# Editing a minibinder against a DUF538 protein

The target is a DUF538 domain-containing protein from the flowering plant group Pentapetalae.

Target sequence: MSLVTAEIKSKADELYHGDEICQEKSQKLLTEITLPNGLLPLKDLEECGYVKETGFVWLKQKKSTTHKFEKIGKLVSYAPEVTAYVEKGKIKKLTGVKTKELLVWVSLSDIYVDDPPTGKITFKTPSGLFRTFPVSAFEKEEAANKDVKGKKEVKEEAKGAVEV

Starting binder sequence: MSEREKKILEKLKNGNVSDLSDDELLEAYKYFNKKFLGVSPEKHYKEFYDALEKDKEALFRELKDFLERNEQ

This is the structural model for those sequences.
């Protein structure tokens, strides 16, 4: 069942249809809340929206997709409907996004960066498992430069799942 | 955690693939699914047995690496 109701759409401060504008607006919003702009690489977007009062956002694509973040060697899947609540530096109550851990696709529930910034971004599951990576692994490189000079080693840093 | 689970995790941490039976590897997998991933392990037995059949040593290393990443 869709989490994006007619009532939510009626309260949206931003509501767009079509891939080009949804890609532009979602990447702009991520940057505005100080998150990397390549964090949600959905394709063929049909709709996106943002309710400023609550921080509720959504992205709709035609079909589920899987993306590999090459710098960290991680597979992430995106459902046709992805929803979340956003605030500066943080995505909360994320739905529709999973990563592969120990042969199993597990849901991600939170994504955040530190304040003040440390160059690190953290992904958390509902079970409390978390993983921290360099923010640079999630930046879109298409707009920056044709030549990827000074490629840095991307290291996975894992901490125990006991953080609640 | 049971004494059996403790022994299995000790072998996983400090031993070799030959020190664990297939059943012991499954028990570690089930424990990690439940404890760290928050999923019912019986929903993922196919993934486990496929990996075991393909390359038991690779599966062992994956379980060992997972344990080390999540242990303090």
């Amino acid at each position: 069942m869709s989490l994006v109701t007619a009532e939510i759409k009626s309260k949206a401060d931003e509501l767009y249809h079509g891939d080009e504008i949804c890609q532009e607006k979602s990447q702009k919003l991520l940057t505005e809340i100080t998150l990397p702009n390549g964090l949600l690489p959905l394709k063929d977007l049909e709709e996106c929206g943002y309710v400023k009062e609550t921080g509720f956002v959504w992205l709709k694509q035609k079909k589920s997709t899987t993306h590999k973040f090459e710098k960290i060697g991680k597979l992430v899947s995106y459902a046709p409907e992805v929803t979340a609540y956003v605030e500066k530096g943080k995505i909360k109550k994320l739905t529709g996004v999973k990563t592969k851990e120990l042969l199993v696709w597990v849901s991600l529930s939170d994504i955040y960066v530190d304040d003040p910034p440390t160059g690190k971004i953290t992904f958390k599951t509902p079970s409390g498992l978390f993983r921290t990576f360099p923010v640079s692994a999630f930046e879109k490189e298409e707009a920056a430069n044709k030549d990827v000079k000074g490629k840095k080693e991307v290291k996975e840093e894992a901490k125990g799942a006991v953080e609640v | 955690m049971s004494e059996r689970e403790k022994k299995i995790l000790e072998k996983l941490k400090n031993g070799n693939v030959s020190d664990l039976s297939d059943d012991e590897l499954l028990e570690a997998y089930k424990y990690f699914n439940k404890k760290f991933l928050g999923v019912s392990p019986e929903k993922h037995y196919k993934e486990f047995y496929d990996a075991l059949e393909k390359d038991k040593e690779a599966l062992f290393r994956e379980l060992k690496d997972f344990l080390e990443r999540n242990e303090q």

The target site comprises Glu101, Val104, Val106, Leu129 and Arg131 on strands, and Leu102, Leu103 and Ser127 in loops. The helical binder has 72 residues, so every residue numbered above 100 belongs to the target. All structures and binding outcomes here are computed, and none has been checked by experiment.

## Step 1: Lys7→Glu, Glu27→Val and Asn70→Ile

In this model, these edits appear to weaken binding. Positions 7 and 27 make no lasting target contact, while Ile70 gives up asparagine's hydrogen bond to Arg131 and only grazes Leu129. Some packing on Leu102 and Val104 also disappears, but no single edit can be blamed. The starting design remains the current lead.

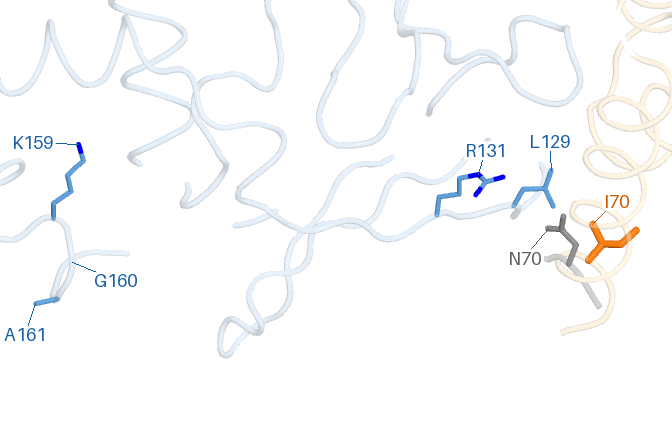
Asn70→Ile near Leu129 and Arg131, with the old side chain gray, the new one orange and target residues blue. These views use one predicted model apiece and draw its polar contacts as dashes; some don't hold up in repeat predictions, and the text doesn't count them.

## Step 2: Val39→Lys

Val39→Lys gives a worse predicted binder and is dropped. The loop valine has no steady target contact, whereas lysine reaches Val106. Placing a charge beside that hydrophobic side chain may cost more than the contact returns.

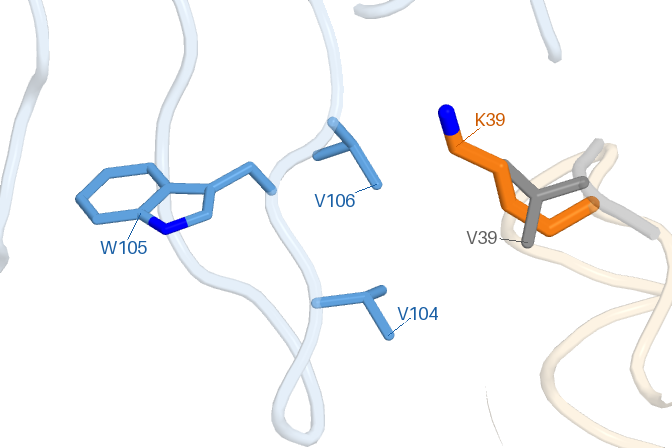
Val39→Lys with target Val104, Trp105 and Val106.

## Step 3: Arg69→Ile

Arg69→Ile is expected to strengthen the complex and joins the current lead. On helix 4, arginine rests against Ala158 but sits close to the similarly positive Arg131. Isoleucine packs against Arg131 instead, plausibly replacing repulsion with nonpolar contact.

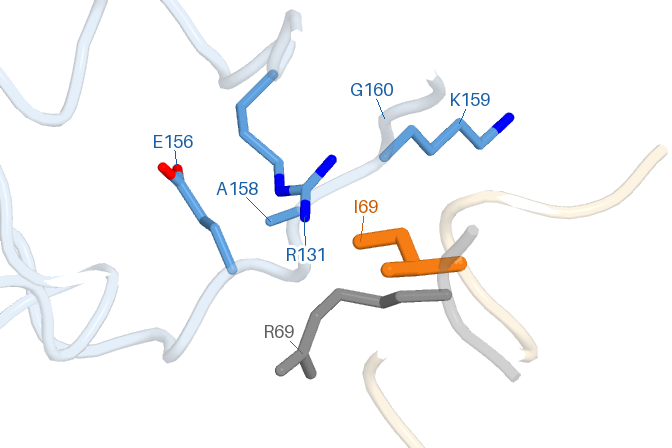
Arg69→Ile with target Arg131 and Ala158.

## Step 4: Asn33→Ile, Phe48→Val and Phe66→Leu

The computed verdict is strongly detrimental, and the edits are discarded. In the current lead, Asn33 grazes Val104, Phe48 grazes Leu103 and Phe66 lies against Leu102. The variant cannot be placed reliably, so its contacts are unknown, though losing two aromatic rings could remove useful packing.

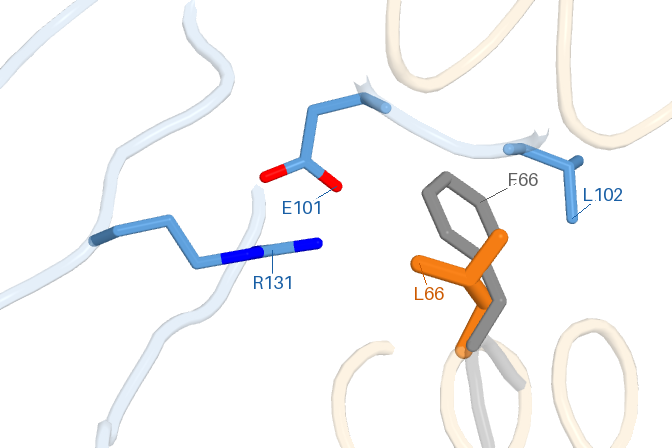
Phe66→Leu, overlaid on the earlier pose, with target Glu101, Leu102 and Arg131.

## Step 5: Phe36→Tyr, Glu62→Tyr and Ile69→Ala

This variant is modelled as a compromised binder and is set aside. Tyr36 keeps its backbone hydrogen bond to Ser127 and reaches Leu129, while Tyr62 adds a hydrogen bond to Leu102's backbone. The short Ala69 loses Arg131, which, with packing lost elsewhere, may outweigh those gains.

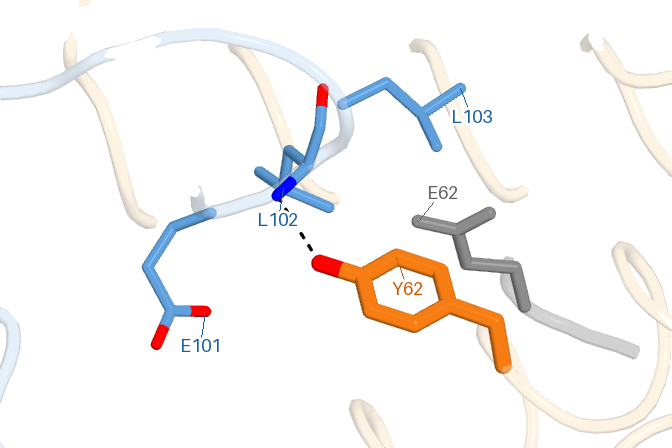
Glu62→Tyr with target Glu101, Leu102 and Leu103.

## Step 6: Tyr29→Trp and Phe36→Tyr

In this model, the pair appears to improve binding, and both edits carry forward. On helix 2, Trp29 replaces packing against Leu102 with a hydrogen bond to its backbone, a role suited to the indole NH. Tyr36 retains the Ser127 bond and touches Val162, while Val39 takes over from Leu37 against Val104. Neither edit can be credited separately.

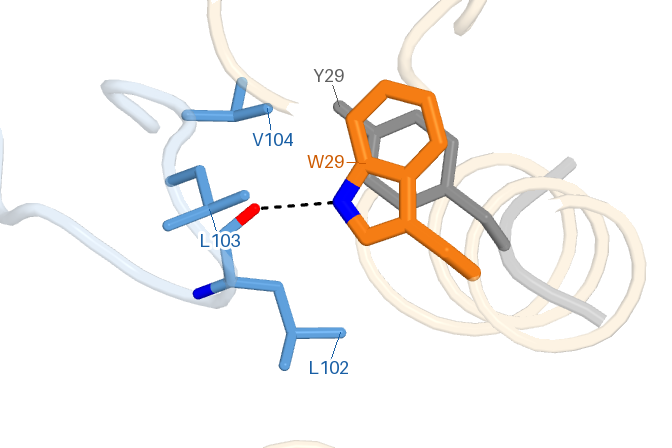
Tyr29→Trp with target Leu102, Leu103 and Val104.

## Step 7: Asn16→Lys, Asn33→Val and Asn70→Ile

Together these give a better predicted binder, which becomes the current lead. Where Asn33 only brushes Val104, valine packs against Leu102, a plausible hydrophobic match, and Phe66 gains contact with Glu101. Lys16 and Ile70 have no steady target partner. Asn70→Ile removes the Arg131 hydrogen bond here as in step 1, so that bond seems dispensable in this combination.

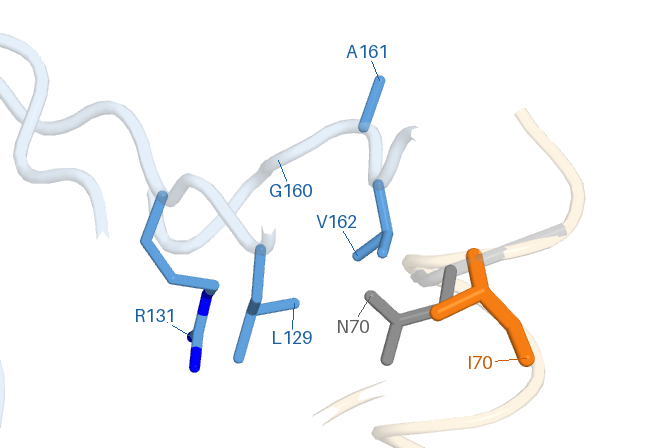
Asn70→Ile with target Leu129 and Arg131.

## Step 8: Gly38→Gln

Gly38→Gln is expected to leave the complex about as strong, so glycine stays. Glutamine turns a glancing contact with Ser127 into fuller packing, apparently to little effect.

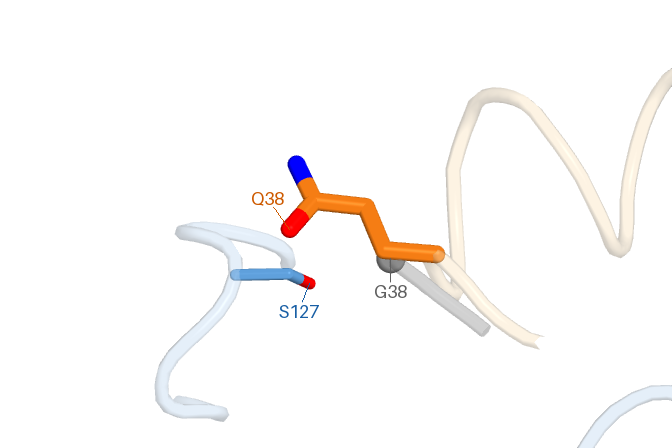
Gly38→Gln with target Ser127.

## Step 9: Val33→Leu, Val39→Met and Ile70→Met

The predicted effect is detrimental, and the current lead stands. Leu33 and Met39 keep their respective partners, Leu102 and Val104, and Met70 reaches Leu129, but Glu62 loses its packing against Leu102. The longer side chains may disturb an already close fit.

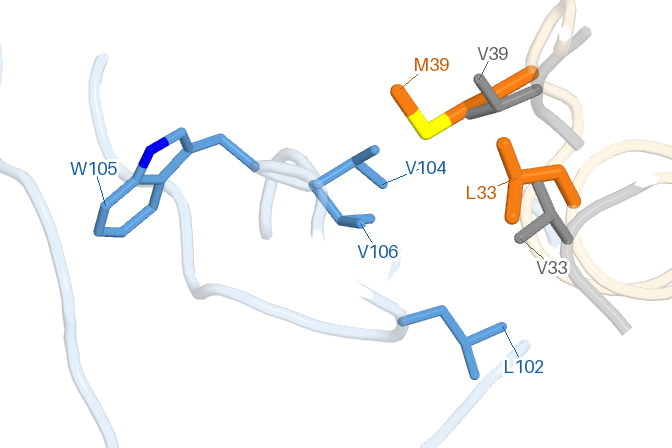
Val39→Met and Val33→Leu with target Leu102, Val104 and Val106.

## Step 10: Lys35→Asn and Phe66→Leu

The variant is modelled as a severely compromised binder and is dropped. Neither residue at 35 engages the target. Phe66 spans Glu101, Leu102 and Leu129, whereas leucine holds only Leu102, and Ile69 also loses Arg131. The missing ring is the likelier cause, though this pair cannot establish that.

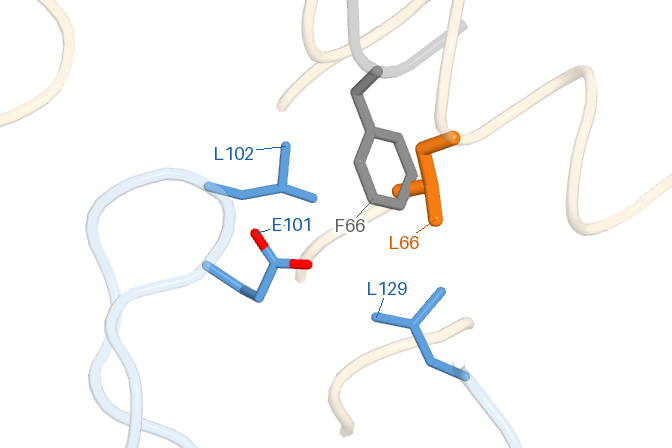
Phe66→Leu with target Glu101, Leu102 and Leu129.

## Step 11: Phe32→Trp and Leu37→Lys

In this model, these edits appear to leave binding far worse, and neither is kept. Trp32 only skims Leu102, where phenylalanine packs. Lys37 abandons leucine's contacts with Glu101, Leu102 and Val106 for Ser127, and Tyr36 loses its bond to that serine. Extra bulk and charge may both suit this largely nonpolar patch poorly.

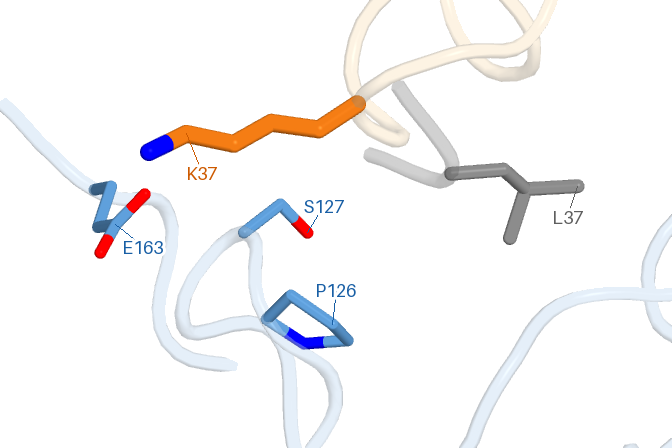
Leu37→Lys, with the old binder overlaid on the new pose, near target Pro126 and Ser127.

## Step 12: Ile69→Arg

Restoring arginine gives a worse predicted binder, so isoleucine stays. Arg69 leaves Arg131 and lies against Glu157 and Ala158. As in step 3, uncharged packing against Arg131 seems preferable.

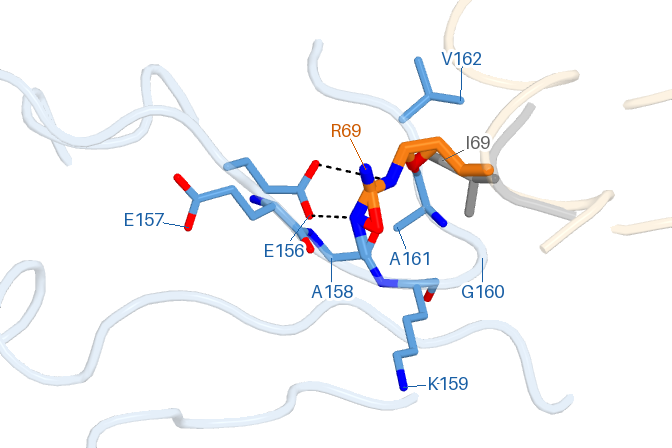
Ile69→Arg with target Glu157 and Ala158.

## Step 13: Tyr36→Leu, His44→Tyr and Ile69→Gln

These edits are expected to weaken the complex and are not retained. Leu36 preserves the backbone bond to Ser127, Tyr44 still meets Val104, and Gln69 swaps packing for a hydrogen bond to Arg131. Val33 loses Leu102, which may contribute, but the contacts offer no clear explanation.

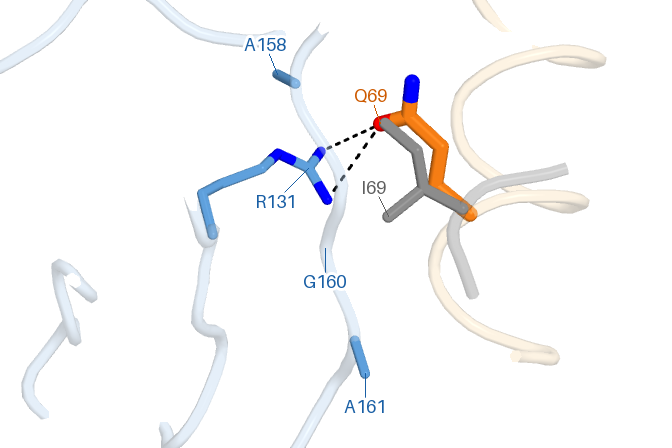
Ile69→Gln with target Arg131 and Ala158.

## Step 14: Leu63→Arg

The computed verdict is strongly detrimental, and leucine stays. Leu63 only brushes Leu102, and arginine finds no steady target partner. Yet the pose shifts, and Glu62 loses both its packing and its hydrogen bond with Leu102. Leucine probably helps position helix 4 through hydrophobic packing that arginine cannot reproduce.

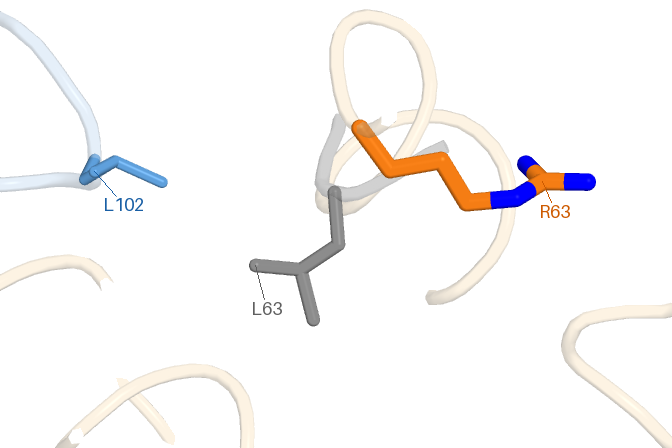
Leu63→Arg with target Leu102.

## Step 15: Phe66→Leu

Alone, Phe66→Leu is modelled as a much poorer binder and is rejected. Leucine keeps Leu102 but loses Glu101 and Leu129, suggesting that the broad ring is needed to bridge them. This edit could therefore account for much of the decline in steps 4 and 10.

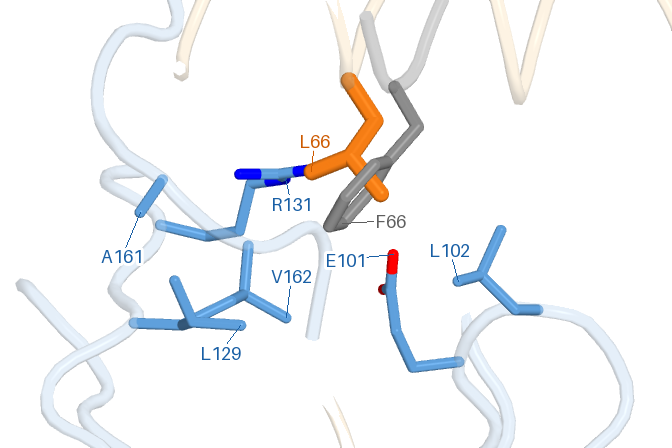
Phe66→Leu with target Glu101, Leu102, Leu129 and Arg131.

## Step 16: Phe32→Ile, Leu37→Glu and Ile69→Glu

In this model, the combination appears to weaken binding greatly, and it is discarded. Ile32 retains Leu102, and Glu69 forms a salt bridge with Arg131. However, Glu37 leaves leucine's patch for Pro126, Tyr36 loses its Ser127 bond, and Phe66 loses Glu101 and Leu129. Alongside step 11, this suggests that position 37 tolerates neither charge, although neither is tested alone.

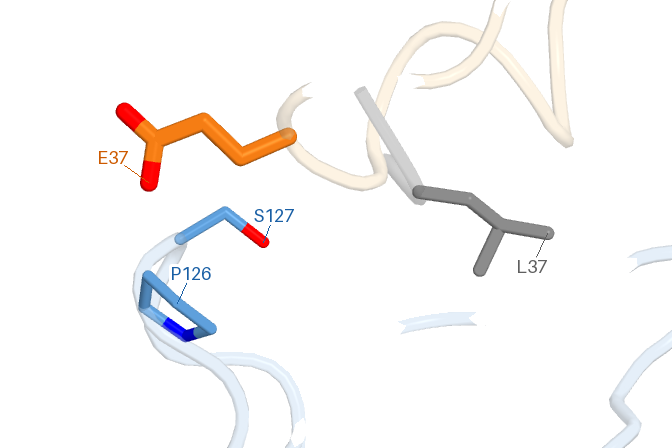
Leu37→Glu, with the old binder overlaid on the new pose, near target Pro126 and Ser127.

## Step 17: His44→Ile and Ile69→Tyr

This pair gives a far worse predicted binder, leaving the current lead in place. Ile44 maintains contact with Val104, while Tyr69 keeps Arg131 and adds a hydrogen bond to Phe130's backbone. These contacts do not explain the decline.

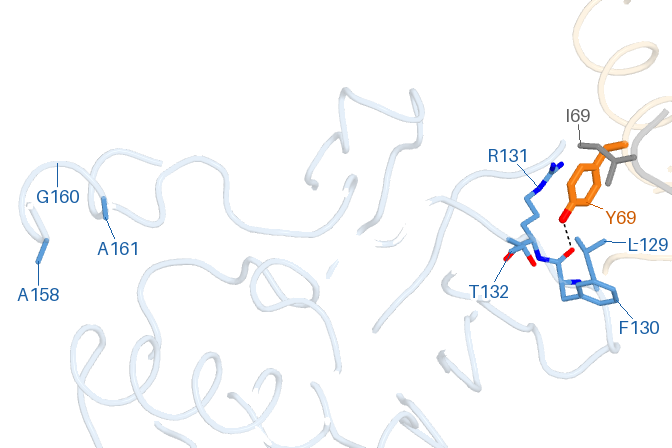
Ile69→Tyr with target Phe130 and Arg131.

## Step 18: Gly38→His

Gly38→His is expected to leave binding essentially unchanged and is not adopted. Like glutamine, histidine rests more fully against Ser127 than glycine does, without evident benefit.

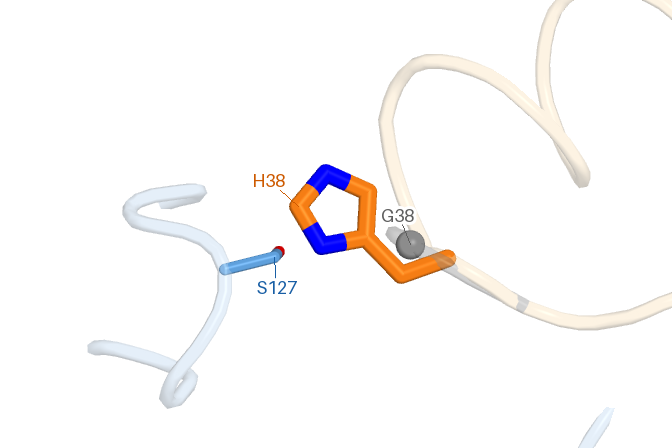
Gly38→His with target Ser127.

## The resulting design

The best design comes from step 7 and carries Asn16→Lys, Tyr29→Trp, Asn33→Val, Phe36→Tyr, Arg69→Ile and Asn70→Ile. It is predicted to bind far better than the starting design, with a confidently modelled interface.

Final sequence: MSEREKKILEKLKNGKVSDLSDDELLEAWKYFVKKYLGVSPEKHYKEFYDALEKDKEALFRELKDFLEIIEQ

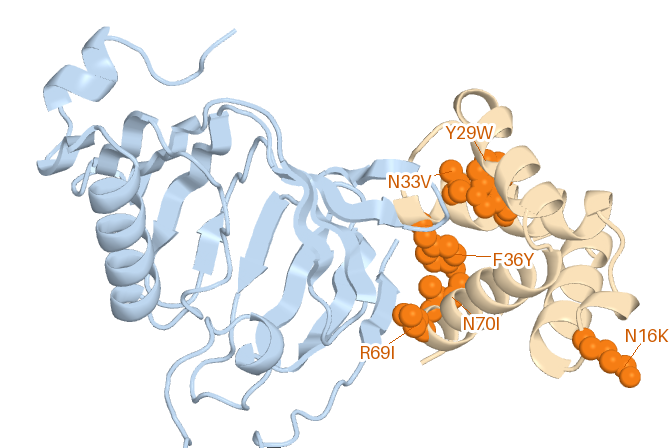
The final complex, with the target pale blue, the binder pale orange and side chains that differ from the start as orange spheres.

## What this target wants

The predictions favor a hydrophobic surround for target Leu102, built from binder Phe32, Val33, Leu37 and Phe66, with Trp29 and Glu62 hydrogen-bonding to its backbone. Nearby, Phe48 and Ala51 cover Leu103, Val39 and His44 meet Val104, and Tyr36's backbone bonds to Ser127.

Single edits give the firmest guidance, favoring aromatic phenylalanine over leucine at 66, nonpolar isoleucine at 69 against Arg131, and hydrophobic residues over positive ones at 39 and 63. Combined edits suggest keeping 37 nonpolar too, while position 38 appears permissive. The predictions argue against shrinking Phe66, charging the hydrophobic positions, or accepting a new hydrogen bond or salt bridge at the expense of the wider packing around Leu102.